Mutating a nanobody against a MoaD/ThiS family protein

A histidine on a β-strand, with two phenylalanines nearby and acidic residues beyond it, marked the binding site on the target, a MoaD/ThiS family protein from Ilumatobacteraceae. Structures were predicted, and every judgement of binding rested on computed assessment of their interfaces rather than on measurement.

Target sequence: MAQVTFAKALQRHVDCPPATIEADTLRGVFDGYFAQFPAARTYVLDEHGAVRRHIAVFVAGELIADRGGLADGVDADDDVHVFQALSGGAT

Starting nanobody: QVQLQESGGGLVQPGGSLRLSCAASGSNVEFALRGWYRQAPGKQRELVAAIFAVGLLLYADSVKGRFTISRDNAKNTVYLQMNSLKPEDTAVYYCTAVAKGTRERYWGQGTQVTVSS

In silico complex, binder last:
């Protein structure tokens, strides 16, 4: 089961507490997470279901490859970390 | 194989400081993520701090401003500087690392930190 954690800065704006989600792709992880915490969805995903440009998502410590399809594989016990990227650095 | 060894735990008074170290040995594995978790009796294990290979840092709310994670790549070691310690910081502290590419996760055996007068 993947553990989903949002950076503190994001938690100030929306209800996005840490949670554990059972899924084998990032899409599945986010579907499960946003079912529990729906307000977080529009903070992370745009209207097309892609990760917004100012959001960085890491799986197992590495930046995801597929921001649009969210097809990145997620193994049991993988961490999914969500950060707000700064405009000057991470974007 | 990769092994993680914690050190620096112990008994300390409230308001005191400790520095934990986590040395990685065994093979020349690059890590995507290194960090510290803790587990108090009767509680679930929780993230304390993490450092990503790209330099991003993450802290639990309960320790932000008091704890600092850092690394020394030449020694393949990660540190947790713990200042202004409180009794609620009492726990077994585990270091962890995730390998790039393979995603293999490694855990140390844990080091006890006890904050008590």
């Amino acid at each position: 089961m993947a553990q989903v954690t949002f950076a503190k800065a994001l938690q100030r704006h929306v209800d996005c507490p840490p949670a554990t989600i059972e899924a084998d792709t990032l899409r599945g992880v986010f579907d499960g997470y946003f079912a529990q915490f729906p307000a977080a969805r529009t903070y992370v995903l745009d209207e097309h279901g892609a990760v917004r440009r100012h959001i960085a998502v890491f799986v197992a410590g590495e930046l995801i490859a597929d921001r649009g399809g969210l097809a990145d594989g997620v193994d049991a016990d993988d961490d999914v970390h969500v950060f707000q990227a700064l405009s000057g650095g991470a974007t | 194989q990769v092994q993680l060894q914690e050190s620096g735990g112990g008994l300390v008074q409230p308001g005191g400081s400790l520095r934990l170290s986590c040395a990685a040995s065994g093979s020349n594995v690059e890590f995507a993520l290194r960090g510290w978790y803790r587990q108090a009796p009767g509680k679930q294990r929780e993230l304390v701090a993490a450092i990503f290979a790209v330099g991003l840092l993450l802290y639990a709310d309960s320790v932000k401003g008091r704890f600092t994670i850092s690394r020394d790549n030449a020694k393949n070691t990660v540190y947790l500087q713990m200042n202004s310690l409180k009794p609620e910081d009492t726990a077994v502290y585990y270091c962890t690392a995730v390998a790039k590419g393979t995603r293999e996760r490694y855990w140390g055996q844990g080091t006890q930190v006890t904050v008590s007068s």

Numbering was sequential along each chain. All mutations were in the nanobody, and each mutant was compared with the parent, the best design up to that point.

The first mutant combined Phe52 to Leu and Leu58 to Arg in CDR2 with Arg103 to Asn in CDR3. Phe52 had lain against target Phe58, Gly61, His81 and Phe83, Leu58 had touched target Phe83, and Arg103 had formed a salt bridge with target Asp78. Predicted affinity fell sharply, and no reliable binding mode emerged. Lost charge pairing and disturbed aromatic packing were both plausible causes.

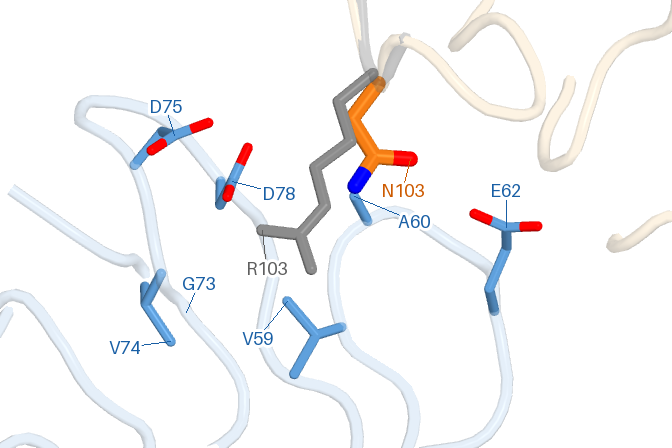
Arg103 to Asn, overlaid on the parent's pose near target Gly73 and Asp78, with the old side chain gray, the new one orange and target residues blue. The close-ups each come from a single predicted structure, whose polar contacts are dashed; the text goes by what most predictions agree on, which may be fewer bonds.

Next came Leu56 to Ile in CDR2, with Val98 to Ile and Lys100 to Arg in CDR3. Leu56 had rested on target Phe58 and Phe83, Val98 had met target Ala60, and Lys100 had grazed target Glu62. Conservative as these mutations were, predicted affinity fell. The complex was too uncertain to show which was responsible.

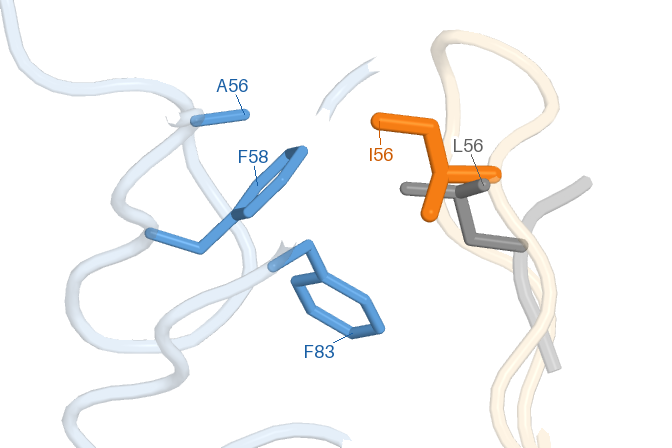
Leu56 to Ile beside target Phe58 and Phe83.

Phe52 to Gln, Lys100 to Asp and Gly101 to Ser altered the ring lying against the target's aromatic patch and two CDR3 residues at the fringe of target Glu62. A large fall in predicted affinity followed, without a dependable pose. Asp100 may have been repelled by the glutamate, although it was not tested alone.

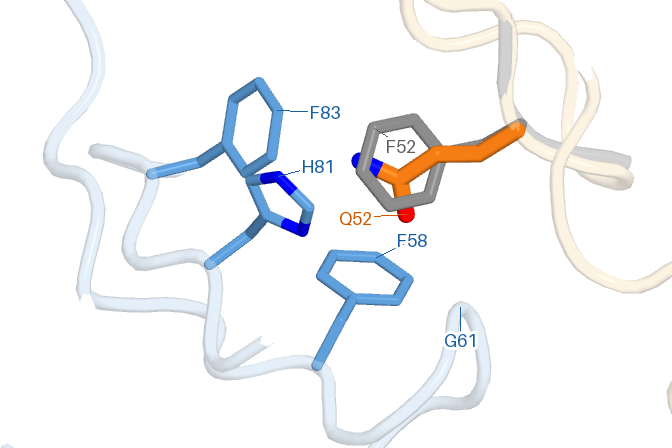
Phe52 to Gln, overlaid on the parent's pose near target Phe58, His81 and Phe83.

Phe52 to Gln was also combined with Ala53 to Arg and Val54 to Ile. Ala53 had no persistent partner, while Val54 had touched target Phe58. Predicted affinity rose, and this mutant became the parent. Gln52 stayed against target Phe58 and Phe83 and added a hydrogen bond to His81, Ile54 kept the contact with Phe58, and Arg53 made no lasting contact. Elsewhere, nanobody Leu33 settled against target Asp79 and His81, and framework Tyr37 hydrogen-bonded to that aspartate, while framework Asp61 lost its packing against target Lys8. An amide plausibly suited a histidine set among hydrophobic rings, but the gain belonged to the three mutations jointly.

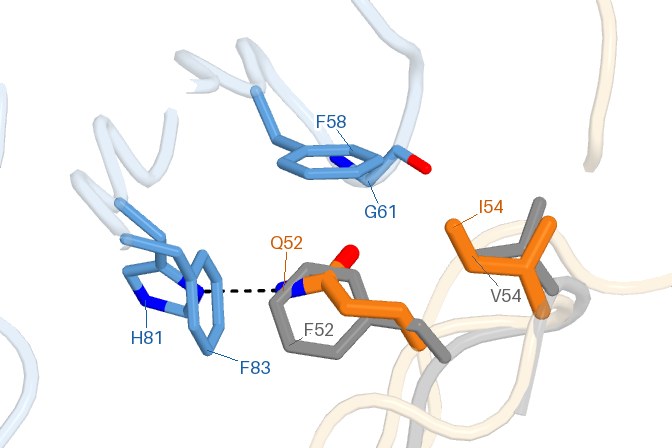
Phe52 to Gln and Val54 to Ile with target Phe58, His81 and Phe83.

The following mutant carried Glu30 to Asp and Leu33 to Val in CDR1, plus Gln52 to Phe. Glu30 had no regular target contact, whereas Leu33 and Gln52 had both engaged target His81. Predicted affinity fell. Phe52 recovered its original packing but could not supply the hydrogen bond, and the shorter Val33 met target Gly61 in place of Asp79 and His81. Framework Leu47 also left target Thr5. Weaker engagement of the histidine was a likely contributor.

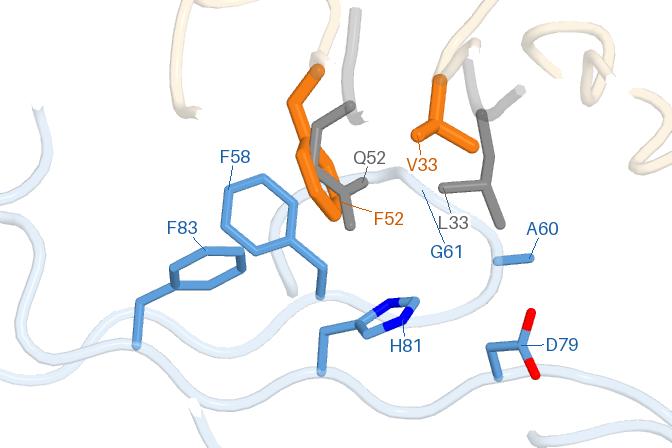
Gln52 to Phe and Leu33 to Val around target Gly61, Asp79 and His81.

Gln52 to Phe, Leu56 to Ile and Leu57 to Ile were then made together. Gln52 had bonded to target His81, Leu56 had covered both target phenylalanines, and Leu57 had only brushed Phe83. The fall in predicted affinity was steep, and the nanobody could not be placed reliably. Loss of the amide and new β-branching in CDR2 could each have contributed.

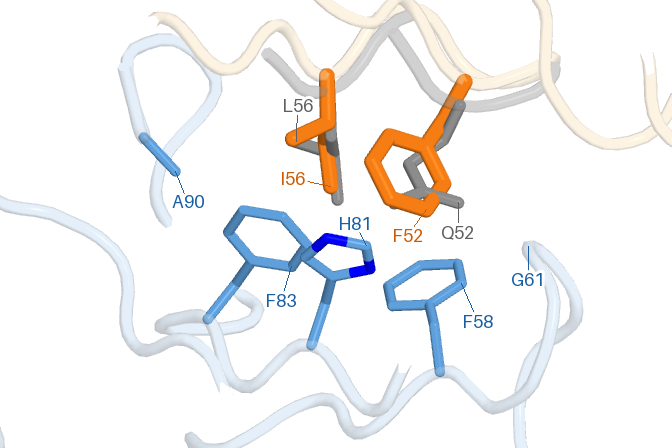
Gln52 to Phe and Leu56 to Ile near target Phe58, His81 and Phe83.

Leu57 to Ala and Lys100 to Arg changed two peripheral residues, which had lightly touched target Phe83 and Glu62, respectively. Predicted affinity rose, and both mutations were carried forward. Ala57 remained marginal, but Arg100 lay against target Glu62 and formed a salt bridge with it. Nanobody Leu33 gained target Gly61, while Val98 lost its packing on target Ala60 and Gly101 lost a backbone hydrogen bond to target Glu62. The reach of the guanidinium group offered the likeliest explanation, though an effect of Ala57 could not be excluded.

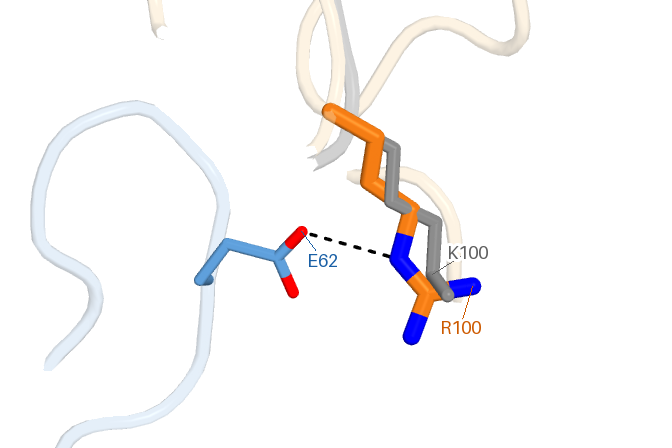
Lys100 to Arg beside target Glu62.

Ala32 to Ser was made alone, at a CDR1 position that had rested against target Gly61 and Glu62. With it predicted affinity rose, giving a new parent. Ser32 hydrogen-bonded to the backbone of target Ala60 and stayed against Glu62. Around it, Leu33 gained target Ala60, Gln52 gained target Gly61, and the backbone of Arg53 bonded to that glycine's backbone. A small hydroxyl apparently satisfied an exposed peptide group and helped seat both CDR1 and CDR2 on this target loop.

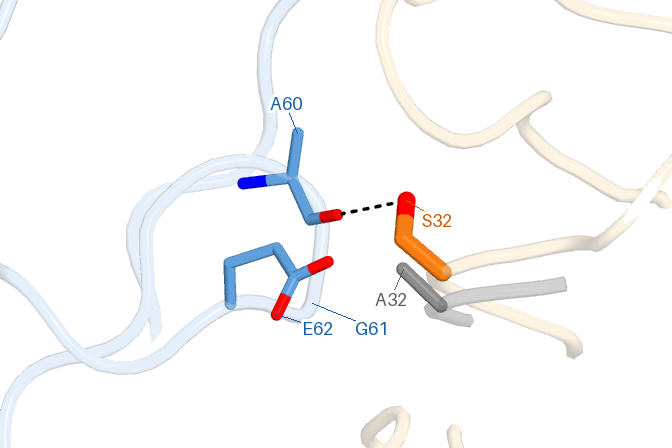
Ala32 to Ser against target Ala60, Gly61 and Glu62.

Another single mutation, Leu56 to Ile, changed the residue spanning target Phe58 and Phe83. Predicted affinity fell by a wide margin. Ile56 still touched both rings, although the salt bridge between framework Asp61 and target Lys8 disappeared. The local contacts did not explain so large a fall; branching nearer the backbone may have subtly changed how the nanobody sat.

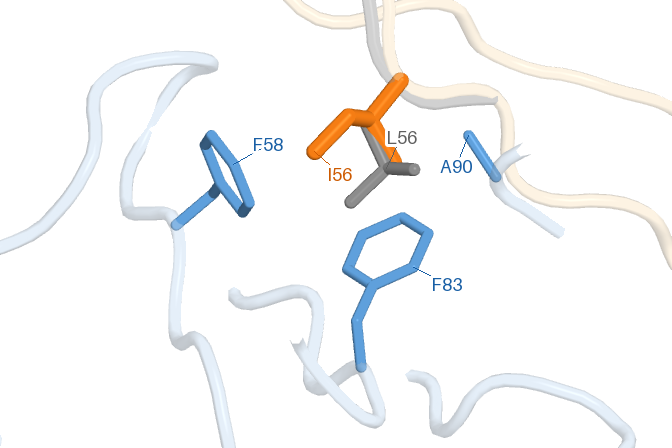
Leu56 to Ile against target Phe58 and Phe83.

Ser32 to Val, Leu56 to Phe and Arg103 to Leu came next. Ser32 had bonded to the backbone of target Ala60, Leu56 had contacted the target phenylalanines, and Arg103 had engaged target Asp78 and the Gly73 backbone. There was a heavy fall in predicted affinity, with no trustworthy pose. Neither Val32 nor Leu103 could make its predecessor's polar bonds, and Phe56 may have been too bulky.

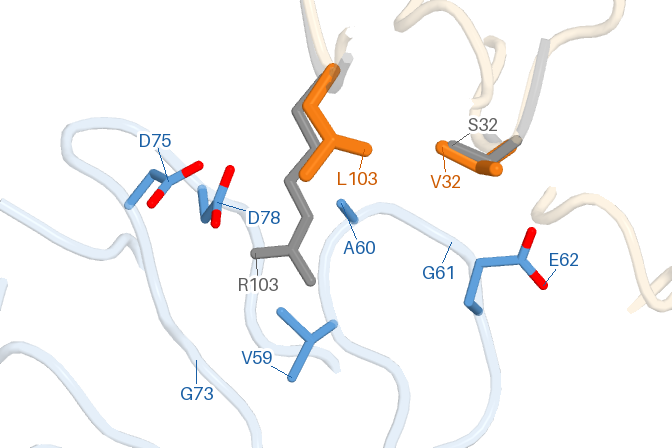
Arg103 to Leu and Ser32 to Val, overlaid on the parent's pose near target Ala60, Gly73 and Asp78.

Gln52 to Tyr was paired with Arg105 to Asn. The glutamine had bonded to target His81, and the CDR3 arginine had held target Asp79 by a salt bridge and the Asp77 backbone by a hydrogen bond. Predicted affinity fell substantially, and the binding mode was unresolved. Tyrosine probably could not reproduce the amide's geometry, while asparagine lacked arginine's length and charge.

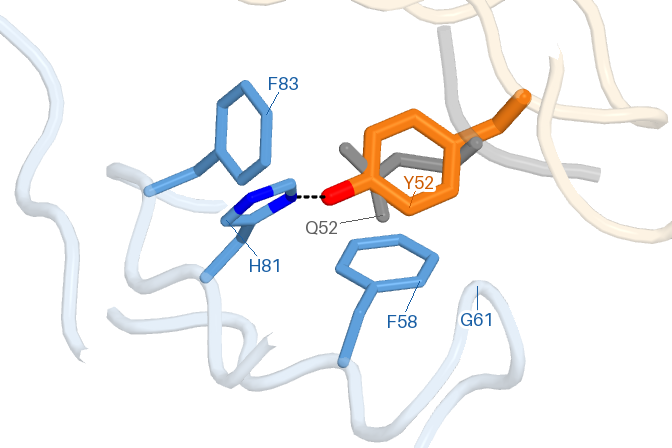
Gln52 to Tyr near target Phe58, His81 and Phe83.

Leu33 to Gly and Leu56 to Met replaced one leucine lying across target Ala60, Gly61, Asp79 and His81 and another on the target phenylalanines. Predicted affinity fell far below the parent's. The nanobody shifted, with Gly33 only skimming target Gly61, although Met56 still met both rings. The Asp61 salt bridge to target Lys8 and the Arg105 bond to target Asp77 were lost. The space vacated at position 33 plausibly unsettled the interface, but methionine may have shared the blame.

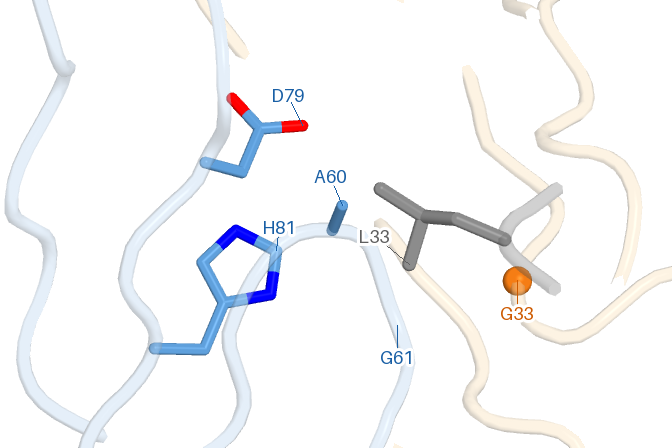
Leu33 to Gly near target Ala60, Gly61, Asp79 and His81.

In another mutant, Gln52 to Thr and Arg103 to Lys replaced the hydrogen-bond partners of target His81 and the target Gly73 backbone. The result was a marked fall in predicted affinity. Thr52 kept target Phe58 and Phe83 but lost His81 and Gly61. Lys103 formed salt bridges with target Asp75 and Asp78, yet no longer bonded to Gly73. The hydrogen bonds from Tyr37 to target Asp79 and from Arg53 to target Gly61 also vanished. Preserving polarity and charge seemed insufficient without the original side-chain shapes.

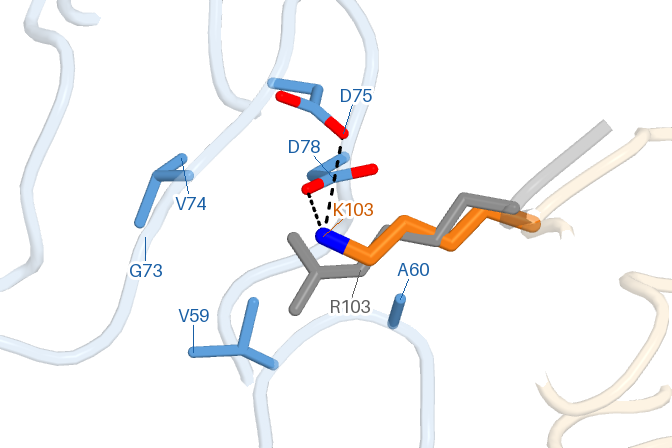
Arg103 to Lys among target Gly73, Asp75 and Asp78.

Leu56 to Asp, Arg103 to Val and Arg105 to Lys altered a contact with the target phenylalanines and the partners of target Asp78 and Asp79. Predicted affinity fell severely, and no convincing complex was obtained. A carboxylate against aromatic faces and less positive charge by the aspartates were both likely to be unfavorable.

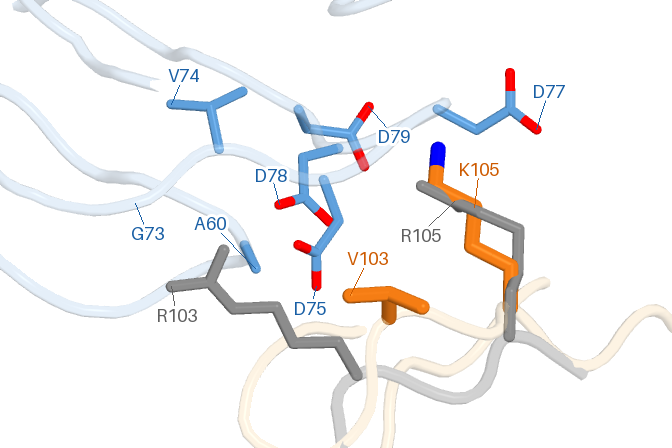
Arg103 to Val and Arg105 to Lys, overlaid on the parent's pose near target Asp77, Asp78 and Asp79.

Leu58 to Val, Val98 to Lys and Arg100 to Asn were introduced together. Leu58 by then lay against target Thr5, Ala7, His81 and Phe83, Val98 was just within reach of target Ala60 and Asp79, and Arg100 paired with target Glu62. Predicted affinity fell greatly, leaving the pose in doubt. Valine may have underfilled the leucine's place and asparagine could not form the salt bridge, but the effects were inseparable.

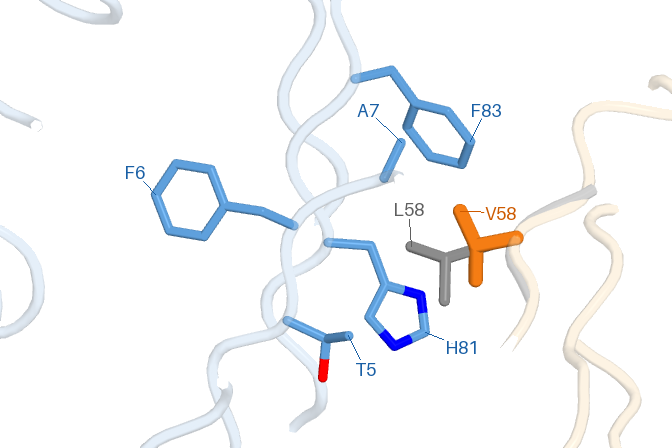
Leu58 to Val, overlaid on the parent's pose near target Thr5, Ala7, His81 and Phe83.

Arg100 to Glu reversed the charge of the residue paired with target Glu62. Predicted affinity fell. The two carboxylates now lay close together, and both Gln52 and Arg53 lost contact with target Gly61, although Ser32 gained it. Repulsion in place of attraction was the probable cause, consistent with the earlier mutant carrying Asp100.

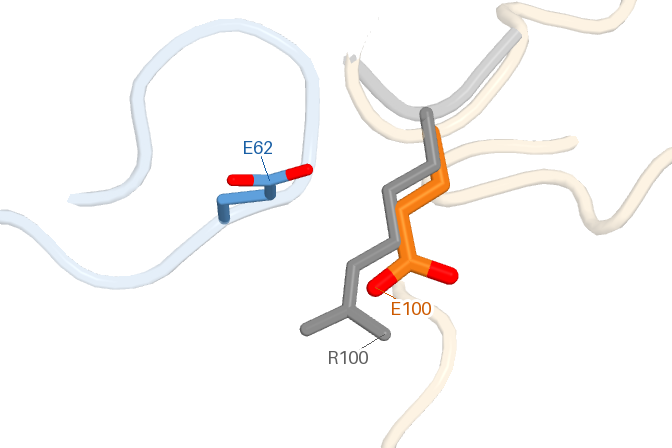
Arg100 to Glu beside target Glu62.

Ser32 to Gly and Leu33 to Gln changed adjacent CDR1 residues, one bonded to the target Ala60 backbone and the other reaching across to target Asp79 and His81. A pronounced fall in predicted affinity resulted, and the docking was uncertain. Removing the hydroxyl and making the neighboring contact polar may both have loosened the loop's hold.

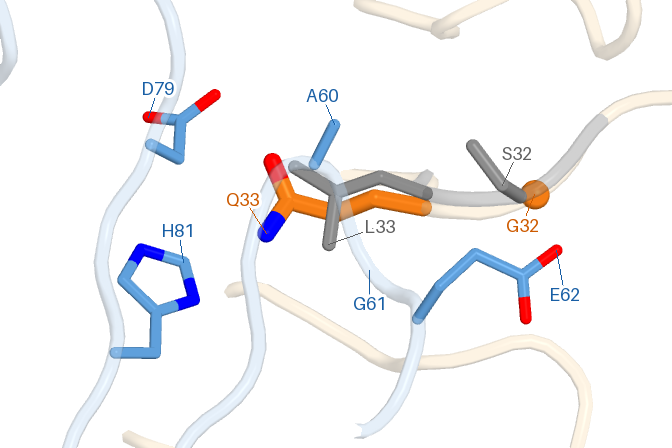
Leu33 to Gln and Ser32 to Gly, overlaid on the parent's pose near target Ala60, Asp79 and His81.

Leu58 to Glu, made alone, replaced the side chain nestled among target Thr5, Ala7, His81 and Phe83. Predicted affinity fell sharply, with no well-defined pose. Burying a charge on this largely nonpolar surface was probably costly, in keeping with the earlier mutant carrying Arg58.

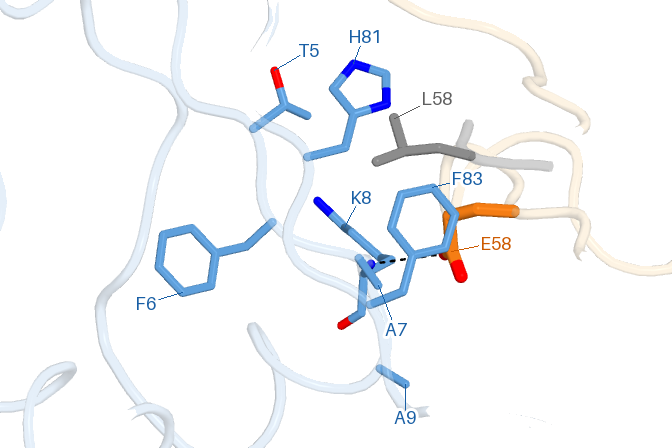
Leu58 to Glu near target Thr5, Ala7, His81 and Phe83.

The best design overall was the parent established by Ala32 to Ser, which also carried Phe52 to Gln, Ala53 to Arg, Val54 to Ile, Leu57 to Ala and Lys100 to Arg. Its predicted affinity was far above that of the starting nanobody, although the interface was modelled with only moderate confidence.

Final nanobody: QVQLQESGGGLVQPGGSLRLSCAASGSNVEFSLRGWYRQAPGKQRELVAAIQRIGLALYADSVKGRFTISRDNAKNTVYLQMNSLKPEDTAVYYCTAVARGTRERYWGQGTQVTVSS

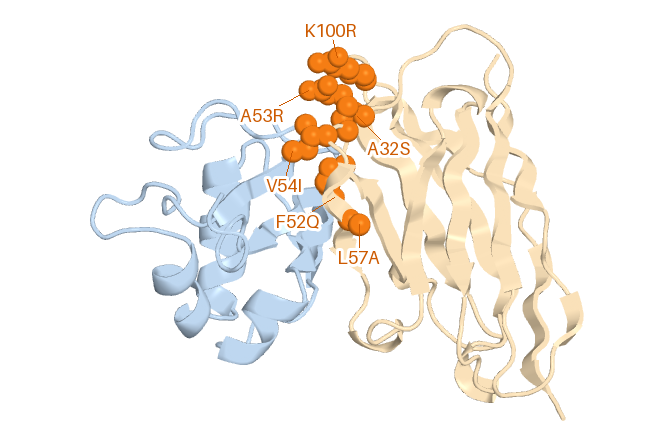
The final complex, with the target pale blue, the nanobody pale orange and side chains that differ from the start as orange spheres.

Taken together, the predictions favored aliphatic packing on the target's strands, with leucines at nanobody positions 33, 56 and 58, Ile54 against target Phe58, and a glutamine at 52 able to bond to target His81. Against the target loop from Ala60 to Glu62, they favored a small hydroxyl at 32 and arginine at 100, with Arg53 also pairing with Glu62 in the final model. Arg103 and Arg105 each combined a backbone hydrogen bond with a salt bridge, to target Asp78 and Asp79 respectively, while framework Tyr37, Leu47 and Asp61 met target Asp79, Thr5 and Lys8. The clearest features to avoid, each isolated by a single mutation, were isoleucine at 56 and a negative charge at 58 or 100. On the weaker evidence of combined mutations, the predictions also disfavored replacing Leu33, Gln52, Arg103 or Arg105.